A binder at this site on the acyl carrier protein of an unclassified Paenibacillus has to cover exposed nonpolar side chains while accommodating the charged ones around them. The surface, formed by helices and a connecting loop, mixes methionine, isoleucine, leucine and valine with several carboxylates and an arginine. The binder is a nanobody, and each candidate is an edit of the running best. All structures and effects on binding are computed rather than measured, and may be mistaken.

Target sequence: MMTLPSSKAMTADLKHLIAEVIEKPELEYVLDMEQAIEEYGIDSMKIIRLIVLIESRFNIAFADEELVLDNFSTLQSIADKVLAKCGVHS

Starting nanobody: EVQLQESGGGLVQAGGSLRLSCAASGSSISNYIVGWYRQAPGKQREVVAVILPTGRAFYVDSVKGRFTISRDNAKNTVYLQMNSLKPEDTAVYYCNVRDESDPSRSEWGKGTLVTVSS

The predicted pose of the binder on its target:
């Protein structure tokens, strides 16, 4: 890995991916870090798609024991998981 | 069109195990996302576990480590192995299949009752 992304840049990328998954690009800049992402209309299938897109975007892989849908319930919880995988803390 | 039939439910003591099967007919489900959902009395139906065509599995926290979803594409069947069952696992369990490319098109089974007694 040539450079580690900042937590701010990573959070911005996550908001972009979430807005893309819910097909509401206008929400990218207003997503609340602490709000449950299901309140944006994200069901379990969209969470799974988001996880796969995150792995591709950040070139990371979650271990099988980490694939617990509840761990991806808020933008903050997702960001914390991604940062832990990349070695970057928020 | 895919038709789904769950089986394997029943009455079991807490700490026991059950294996649910979701047998598909009509067409192959090898390229479908398959999920197990459950609905307890007076509650909304909730996701339990999901398996992708790649074999990769996702779980809710309440069942992780106790339940295992798996697929056998040769038998056109998906399984849910349920170990260390608790009374709160009591519910009607449904399987659901959907095409990743068109998630609005999905099919549900008729459900199988699991009752876990204390």
């Amino acid at each position: 890995m040539m450079t580690l992304p900042s937590s701010k840049a990573m959070t911005a990328d996550l908001k972009h991916l979430i807005a893309e998954v819910i097909e509401k690009p206008e929400l990218e800049y207003v997503l609340d870090m602490e709000q449950a992402i299901e309140e944006y209309g994200i069901d379990s299938m969209k969470i799974i798609r988001l996880i796969v897109l995150i792995e591709s975007r950040f070139n990371i892989a979650f271990a099988d024991e980490e694939l617990v849908l509840d761990n991806f319930s808020t933008l903050q919880s997702i960001a914390d998981k991604v940062l832990a995988k990349c070695g970057v803390h928020s | 069109e895919v038709q789904l039939q769950e089986s394997g439910g029943g009455l079991v003591q807490a700490g026991g195990s059950l294996r649910l099967s979701c047998a598909a007919s009509g067409s192959s489900i090898s390229n479908y996302i398959v999920g197990w959902y459950r609905q307890a009395p007076g509650k909304q139906r909730e996701v339990v576990a999901v398996i992708l065509p790649t074999g990769r599995a996702f779980y809710v926290d309440s069942v992780k480590g106790r339940f295992t979803i798996s697929r056998d594409n040769a038998k056109n069947t998906v399984y849910l192995q349920m170990n260390s069952l608790k009374p709160e696992d009591t519910a009607v369990y449904y399987c659901n299949v959907r095409d990743e490319s068109d998630p609005s098109r999905s099919e549900w089974g008729k459900g199988t009752l699991v009752t876990v007694s204390s």

Residues are numbered sequentially along each chain, not by an antibody scheme. In the starting model, the binder's Ile33, Val47, Val50, Phe58 and Arg98 together cover target Met45, Ile48, Ile51, Leu67 and Leu69. Binder Arg56 pairs with target Glu55, and the backbone of binder Tyr59 hydrogen-bonds to that of target Leu67 and Leu69.

The first candidate, Ile33→Met in CDR1, scores above the starting design and becomes the running best. Isoleucine rests against target Met45, while the longer, unbranched methionine also reaches Ile48. Elsewhere, binder Arg98 gains a salt bridge to target Asp43. Fuller coverage of the nonpolar patch is a plausible source of the gain.

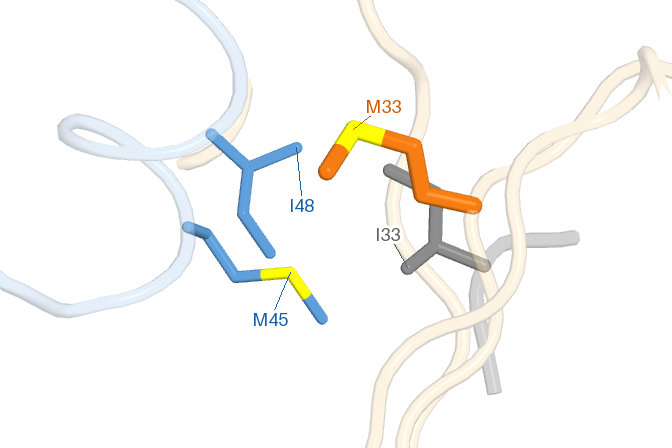
Ile33→Met, with the old side chain in gray, the new one in orange, and target Met45 and Ile48 in blue. Each close-up shows one of several predicted models, with close polar atoms joined by dashes; the text goes by what most predictions agree on, which may be fewer bonds.

Arg56→Lys in CDR2 gives a predicted loss and is set aside. Lysine preserves the salt bridge to target Glu55 and adds contact with Leu67, but lacks arginine's hydrogen bond to the backbone of target Phe62. Arginine's broad guanidinium group can span partners more readily than lysine's amine, which may matter here.

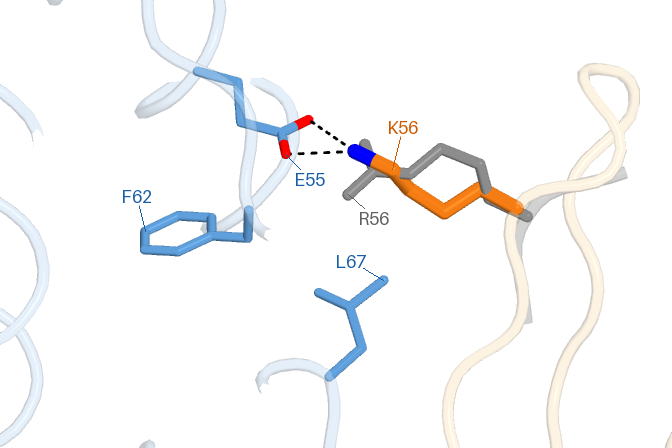
Arg56→Lys beside target Glu55, Phe62 and Leu67.

With Tyr59→Arg in CDR2, predicted affinity is higher, and the edit is carried forward. The main-chain pairing with target Leu67 and Leu69 persists, while the new side chain forms a salt bridge with Asp64 and hydrogen bonds to the backbone of Asp64 and Leu67. Binder Lys64 shifts its hydrogen bond from the backbone of target Asp64 to that of Glu65. A long, positive hydrogen-bond donor appears well suited to this acidic stretch.

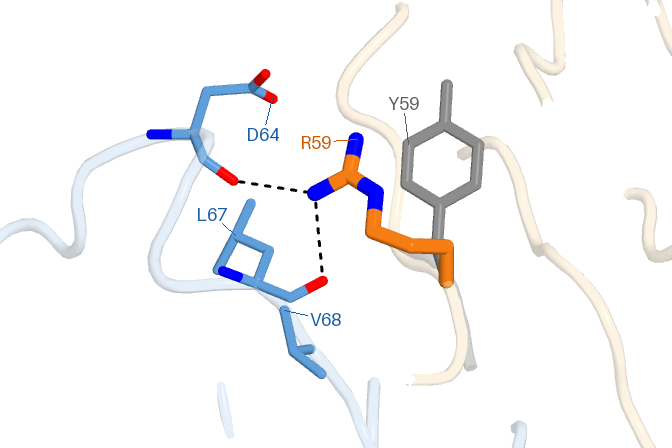
Tyr59→Arg with target Asp64, Leu67 and Val68.

Leu52→His, also in CDR2, is inferior by the score, so leucine stays. Leucine lies against target Ile48, whereas histidine only grazes Ile48 and Val52. The flat, polar ring is probably a poorer match for these aliphatic side chains.

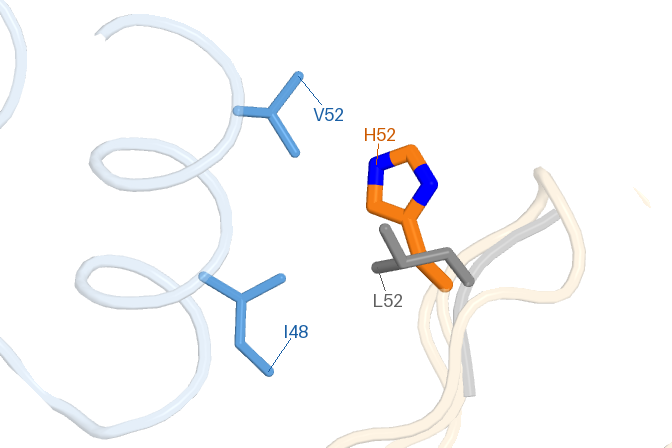
Leu52→His near target Ile48 and Val52.

Arg56→Tyr scores far below the running best and is dropped. Tyrosine hydrogen-bonds to target Glu55 and lies against Glu55 and Leu67, but both the salt bridge and the bond to the Phe62 backbone disappear. Binder Met33 also loses target Ile48. New contacts from binder Arg59 to target Val68 and from the binder's Glu100 backbone to target Arg49 evidently do not compensate. A neutral, bulky ring seems a poor substitute for a flexible cation here.

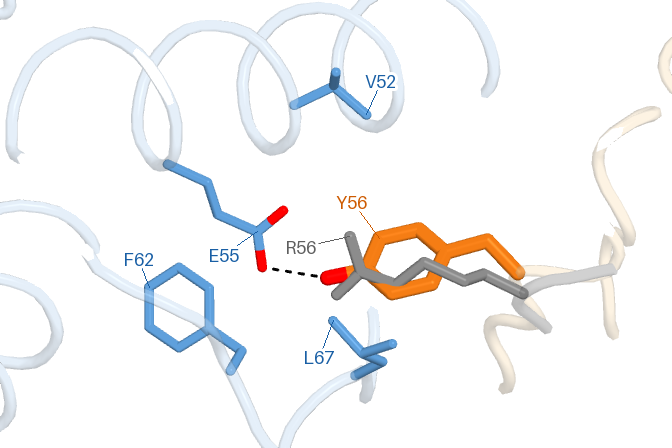
Arg56→Tyr among target Val52, Glu55, Phe62 and Leu67.

Gly35→Val in CDR1 scores level with the running best and is not retained. Valine makes firm contact with target Met45, which glycine only brushes. However, binder Met33, Val47 and Val50 lose their respective contacts with target Ile48, Leu69 and Met45, suggesting that the added bulk merely redistributes the packing.

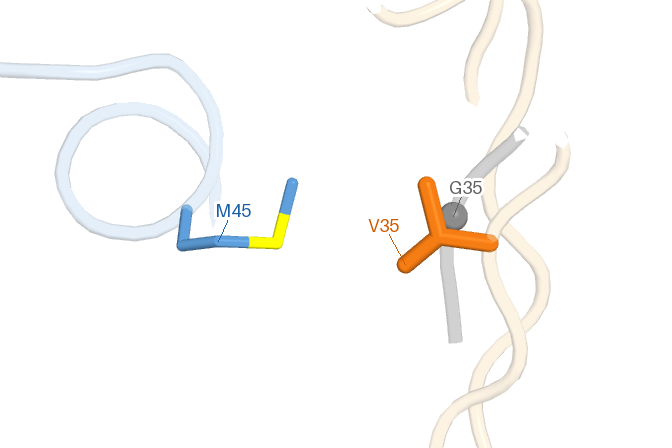
Gly35→Val next to target Met45.

Arg56→Lys, now in a design carrying Arg59, leaves predicted affinity about unchanged, and arginine remains. As before, lysine keeps the bridge to target Glu55 and exchanges the Phe62 backbone bond for contact with Leu67. Binder Arg98 also loses its bridge to target Asp43. The contacts do not explain the milder outcome, but the Phe62 bond appears dispensable in this setting.

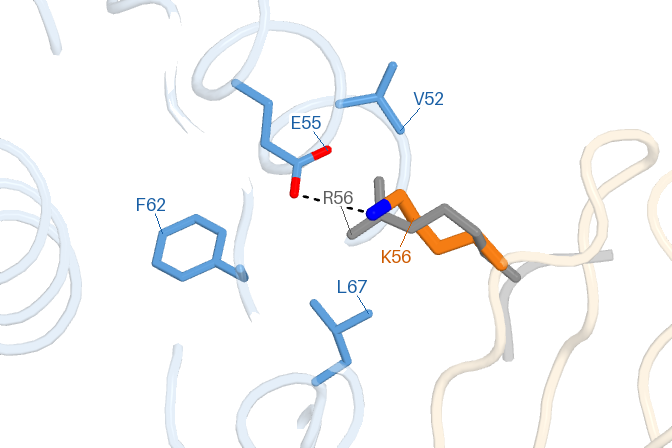
Arg56→Lys with target Val52, Glu55, Phe62 and Leu67.

Met33→Phe brings neither a predicted gain nor a loss, leaving methionine in place. The ring still covers target Met45 but meets Arg49 instead of Ile48. This looks like an even trade between large nonpolar side chains.

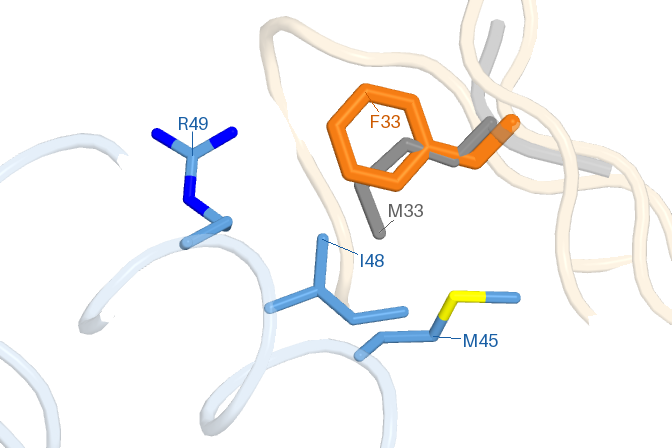
Met33→Phe beside target Met45, Ile48 and Arg49.

Asn96→Pro in CDR3 is comparable by the score and is not adopted. Asparagine only skims target Met45, and proline has no persistent contact, so little seems to be at stake at the interface.

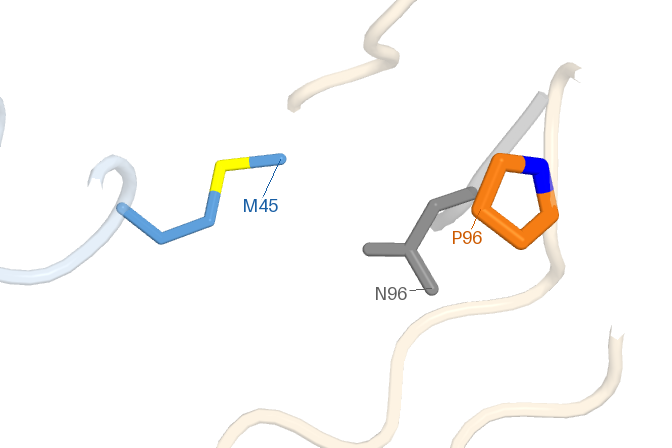
Asn96→Pro near target Met45.

Predicted affinity is likewise steady with Ser104→Gln in CDR3, and serine is kept. Neither residue engages the target consistently, which probably leaves the longer polar side chain nothing to add.

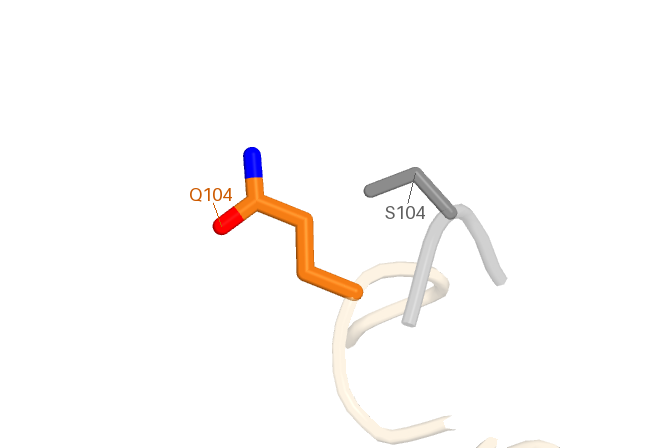
Ser104→Gln, with the old binder laid onto the new pose and no target residue close enough to draw.

Arg59→Gln is predicted to diminish binding and is discarded. The main-chain bonds to target Leu67 and Leu69 survive, but the salt bridge to Asp64 and the side-chain bonds to the Asp64 and Leu67 backbone are gone. Glutamine can donate hydrogen bonds, yet it apparently lacks the reach or charge to replace arginine.

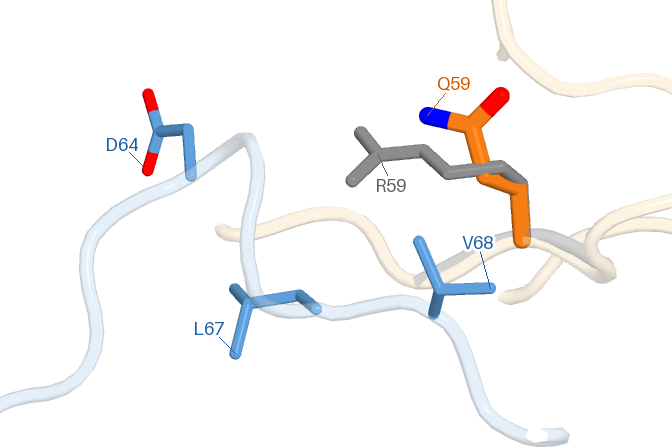
Arg59→Gln with target Asp64, Leu67 and Val68.

A large predicted loss follows Arg59→Trp, and the running best stands. Tryptophan retains the main-chain pairing and, along with binder Asp61, gains contact with target Val68. It forfeits arginine's side-chain bonds to target Asp64 and Leu67, suggesting that aromatic bulk cannot stand in for polar complementarity here.

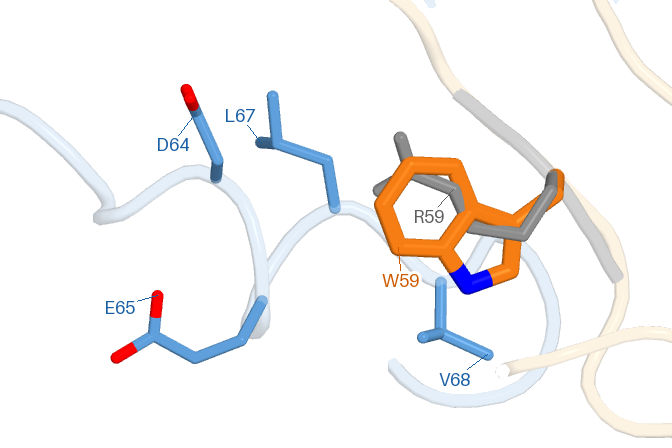
Arg59→Trp among target Asp64, Glu65, Leu67 and Val68.

Arg98→Ser in CDR3 scores on a par with the running best and is not taken forward. Serine gives up the bridge to target Asp43 and most of the contact with Met45. Binder Tyr37 picks up target Met45, while binder Met33 loses target Ile48. Arginine's net contribution therefore seems small, despite its salt bridge.

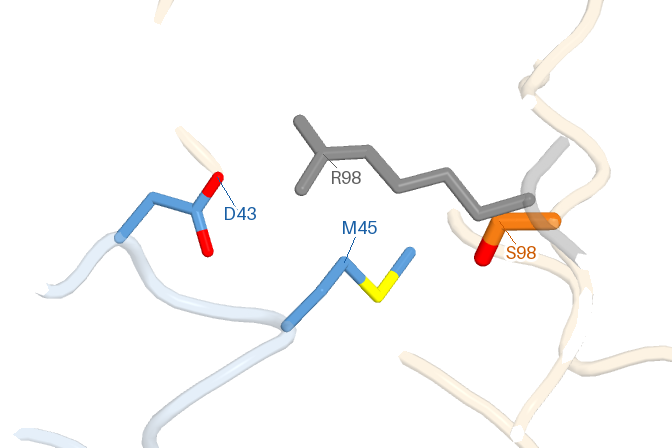
Arg98→Ser beside target Asp43 and Met45.

Arg98→Glu is predicted to boost binding, and this candidate becomes the running best. Glutamate keeps the contact with target Met45 and forms a salt bridge to Arg49 in place of the old one to Asp43. Target Arg49 also gains hydrogen bonds to the backbone of binder Asp99 and Glu100, and contact with binder Met33. Reversing the charge plausibly lets CDR3 gather around a target arginine that it previously repelled.

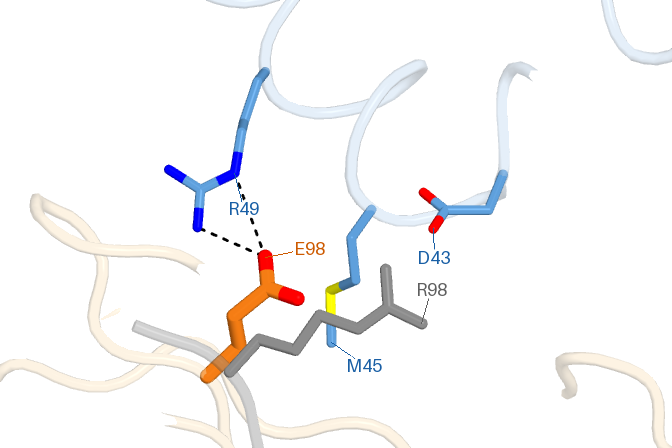
Arg98→Glu with target Asp43, Met45 and Arg49.

Glu100→Lys in CDR3 makes no appreciable difference to predicted affinity, so glutamate stays. Both residues bond to target Arg49 through their backbone, which probably explains why the side-chain charge matters so little.

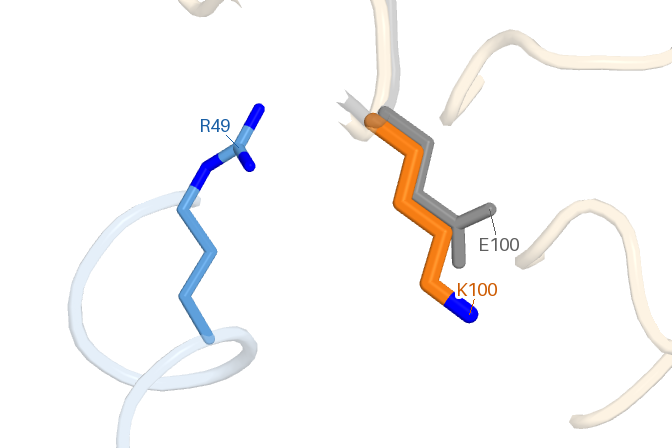
Glu100→Lys near target Arg49.

Arg59→Ala scores below the running best and is rejected. By now, Arg59 no longer shows a salt bridge to target Asp64, but its side chain still bonds to the backbone of Asp64 and Leu67. Alanine keeps only the main-chain pairing. Although binder Lys64 regains its bond to the target's Asp64 backbone, the loss suggests that arginine's hydrogen bonds have value of their own.

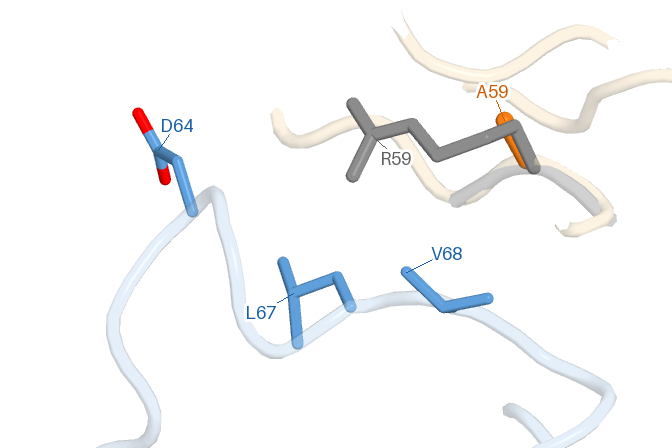
Arg59→Ala beside target Asp64, Leu67 and Val68.

With Phe58→Met in CDR2, predicted affinity is lower, and phenylalanine is retained. The ring sits against target Ile48, Ile51, Leu67 and Leu69, and methionine touches these plus Ile47, Val68 and Phe72. Binder Arg59 recovers its bridge to target Asp64, but binder Met33, Arg56 and Glu98 lose their respective links to target Ile48, Phe62 and Arg49. The rigid ring may seat the whole interface better than a flexible chain with wider contacts.

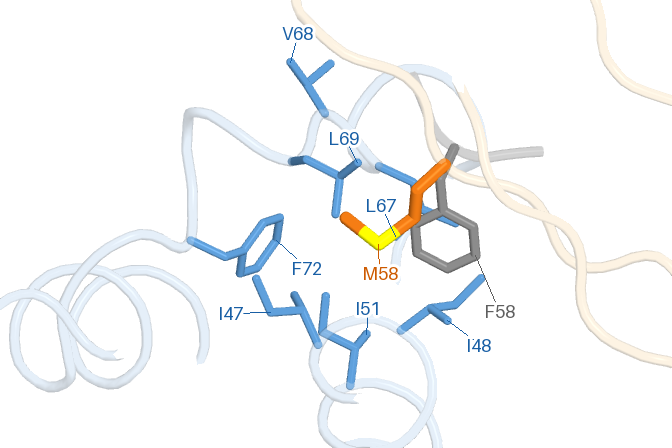
Phe58→Met among target Ile47, Ile48, Ile51, Leu67, Val68, Leu69 and Phe72.

The best design overall carries Ile33→Met + Tyr59→Arg + Arg98→Glu. It scores far above the starting nanobody, and its interface is modelled with confidence.

Final sequence: EVQLQESGGGLVQAGGSLRLSCAASGSSISNYMVGWYRQAPGKQREVVAVILPTGRAFRVDSVKGRFTISRDNAKNTVYLQMNSLKPEDTAVYYCNVEDESDPSRSEWGKGTLVTVSS

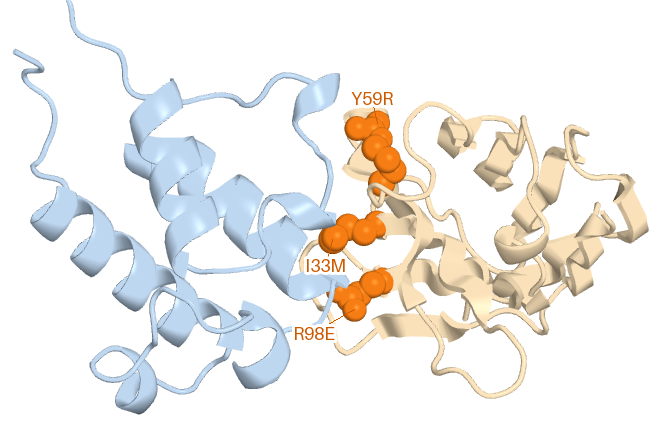
The whole final complex, with the target in pale blue, the binder in pale orange, and side chains that differ from the start as orange spheres.

Against this target, the predictions favor a nonpolar center bordered by well-placed charges. At the center, they favor binder Phe58 against target Ile48, Ile51, Leu67 and Leu69, leucine at binder position 52, and a large nonpolar residue, methionine or phenylalanine, at binder position 33 over target Met45. The binder's Val47 and Val50 complete this surface, though neither is varied.

Around it, the preferred binder has a cation at position 56 facing target Glu55, with arginine more dependable than lysine. Arginine at binder position 59 adds side-chain bonds to target Asp64 and Leu67 on top of the main-chain pairing, and glutamate at position 98 joins the neighboring CDR3 backbone in holding target Arg49. Binder positions 35, 96, 100 and 104 tolerate the edits tried without benefit. The predictions argue against histidine at 52, tyrosine at 56, methionine at 58, and neutral residues at 59, especially tryptophan. Extra contacts alone are a poor guide, because they can come at the expense of others across the interface.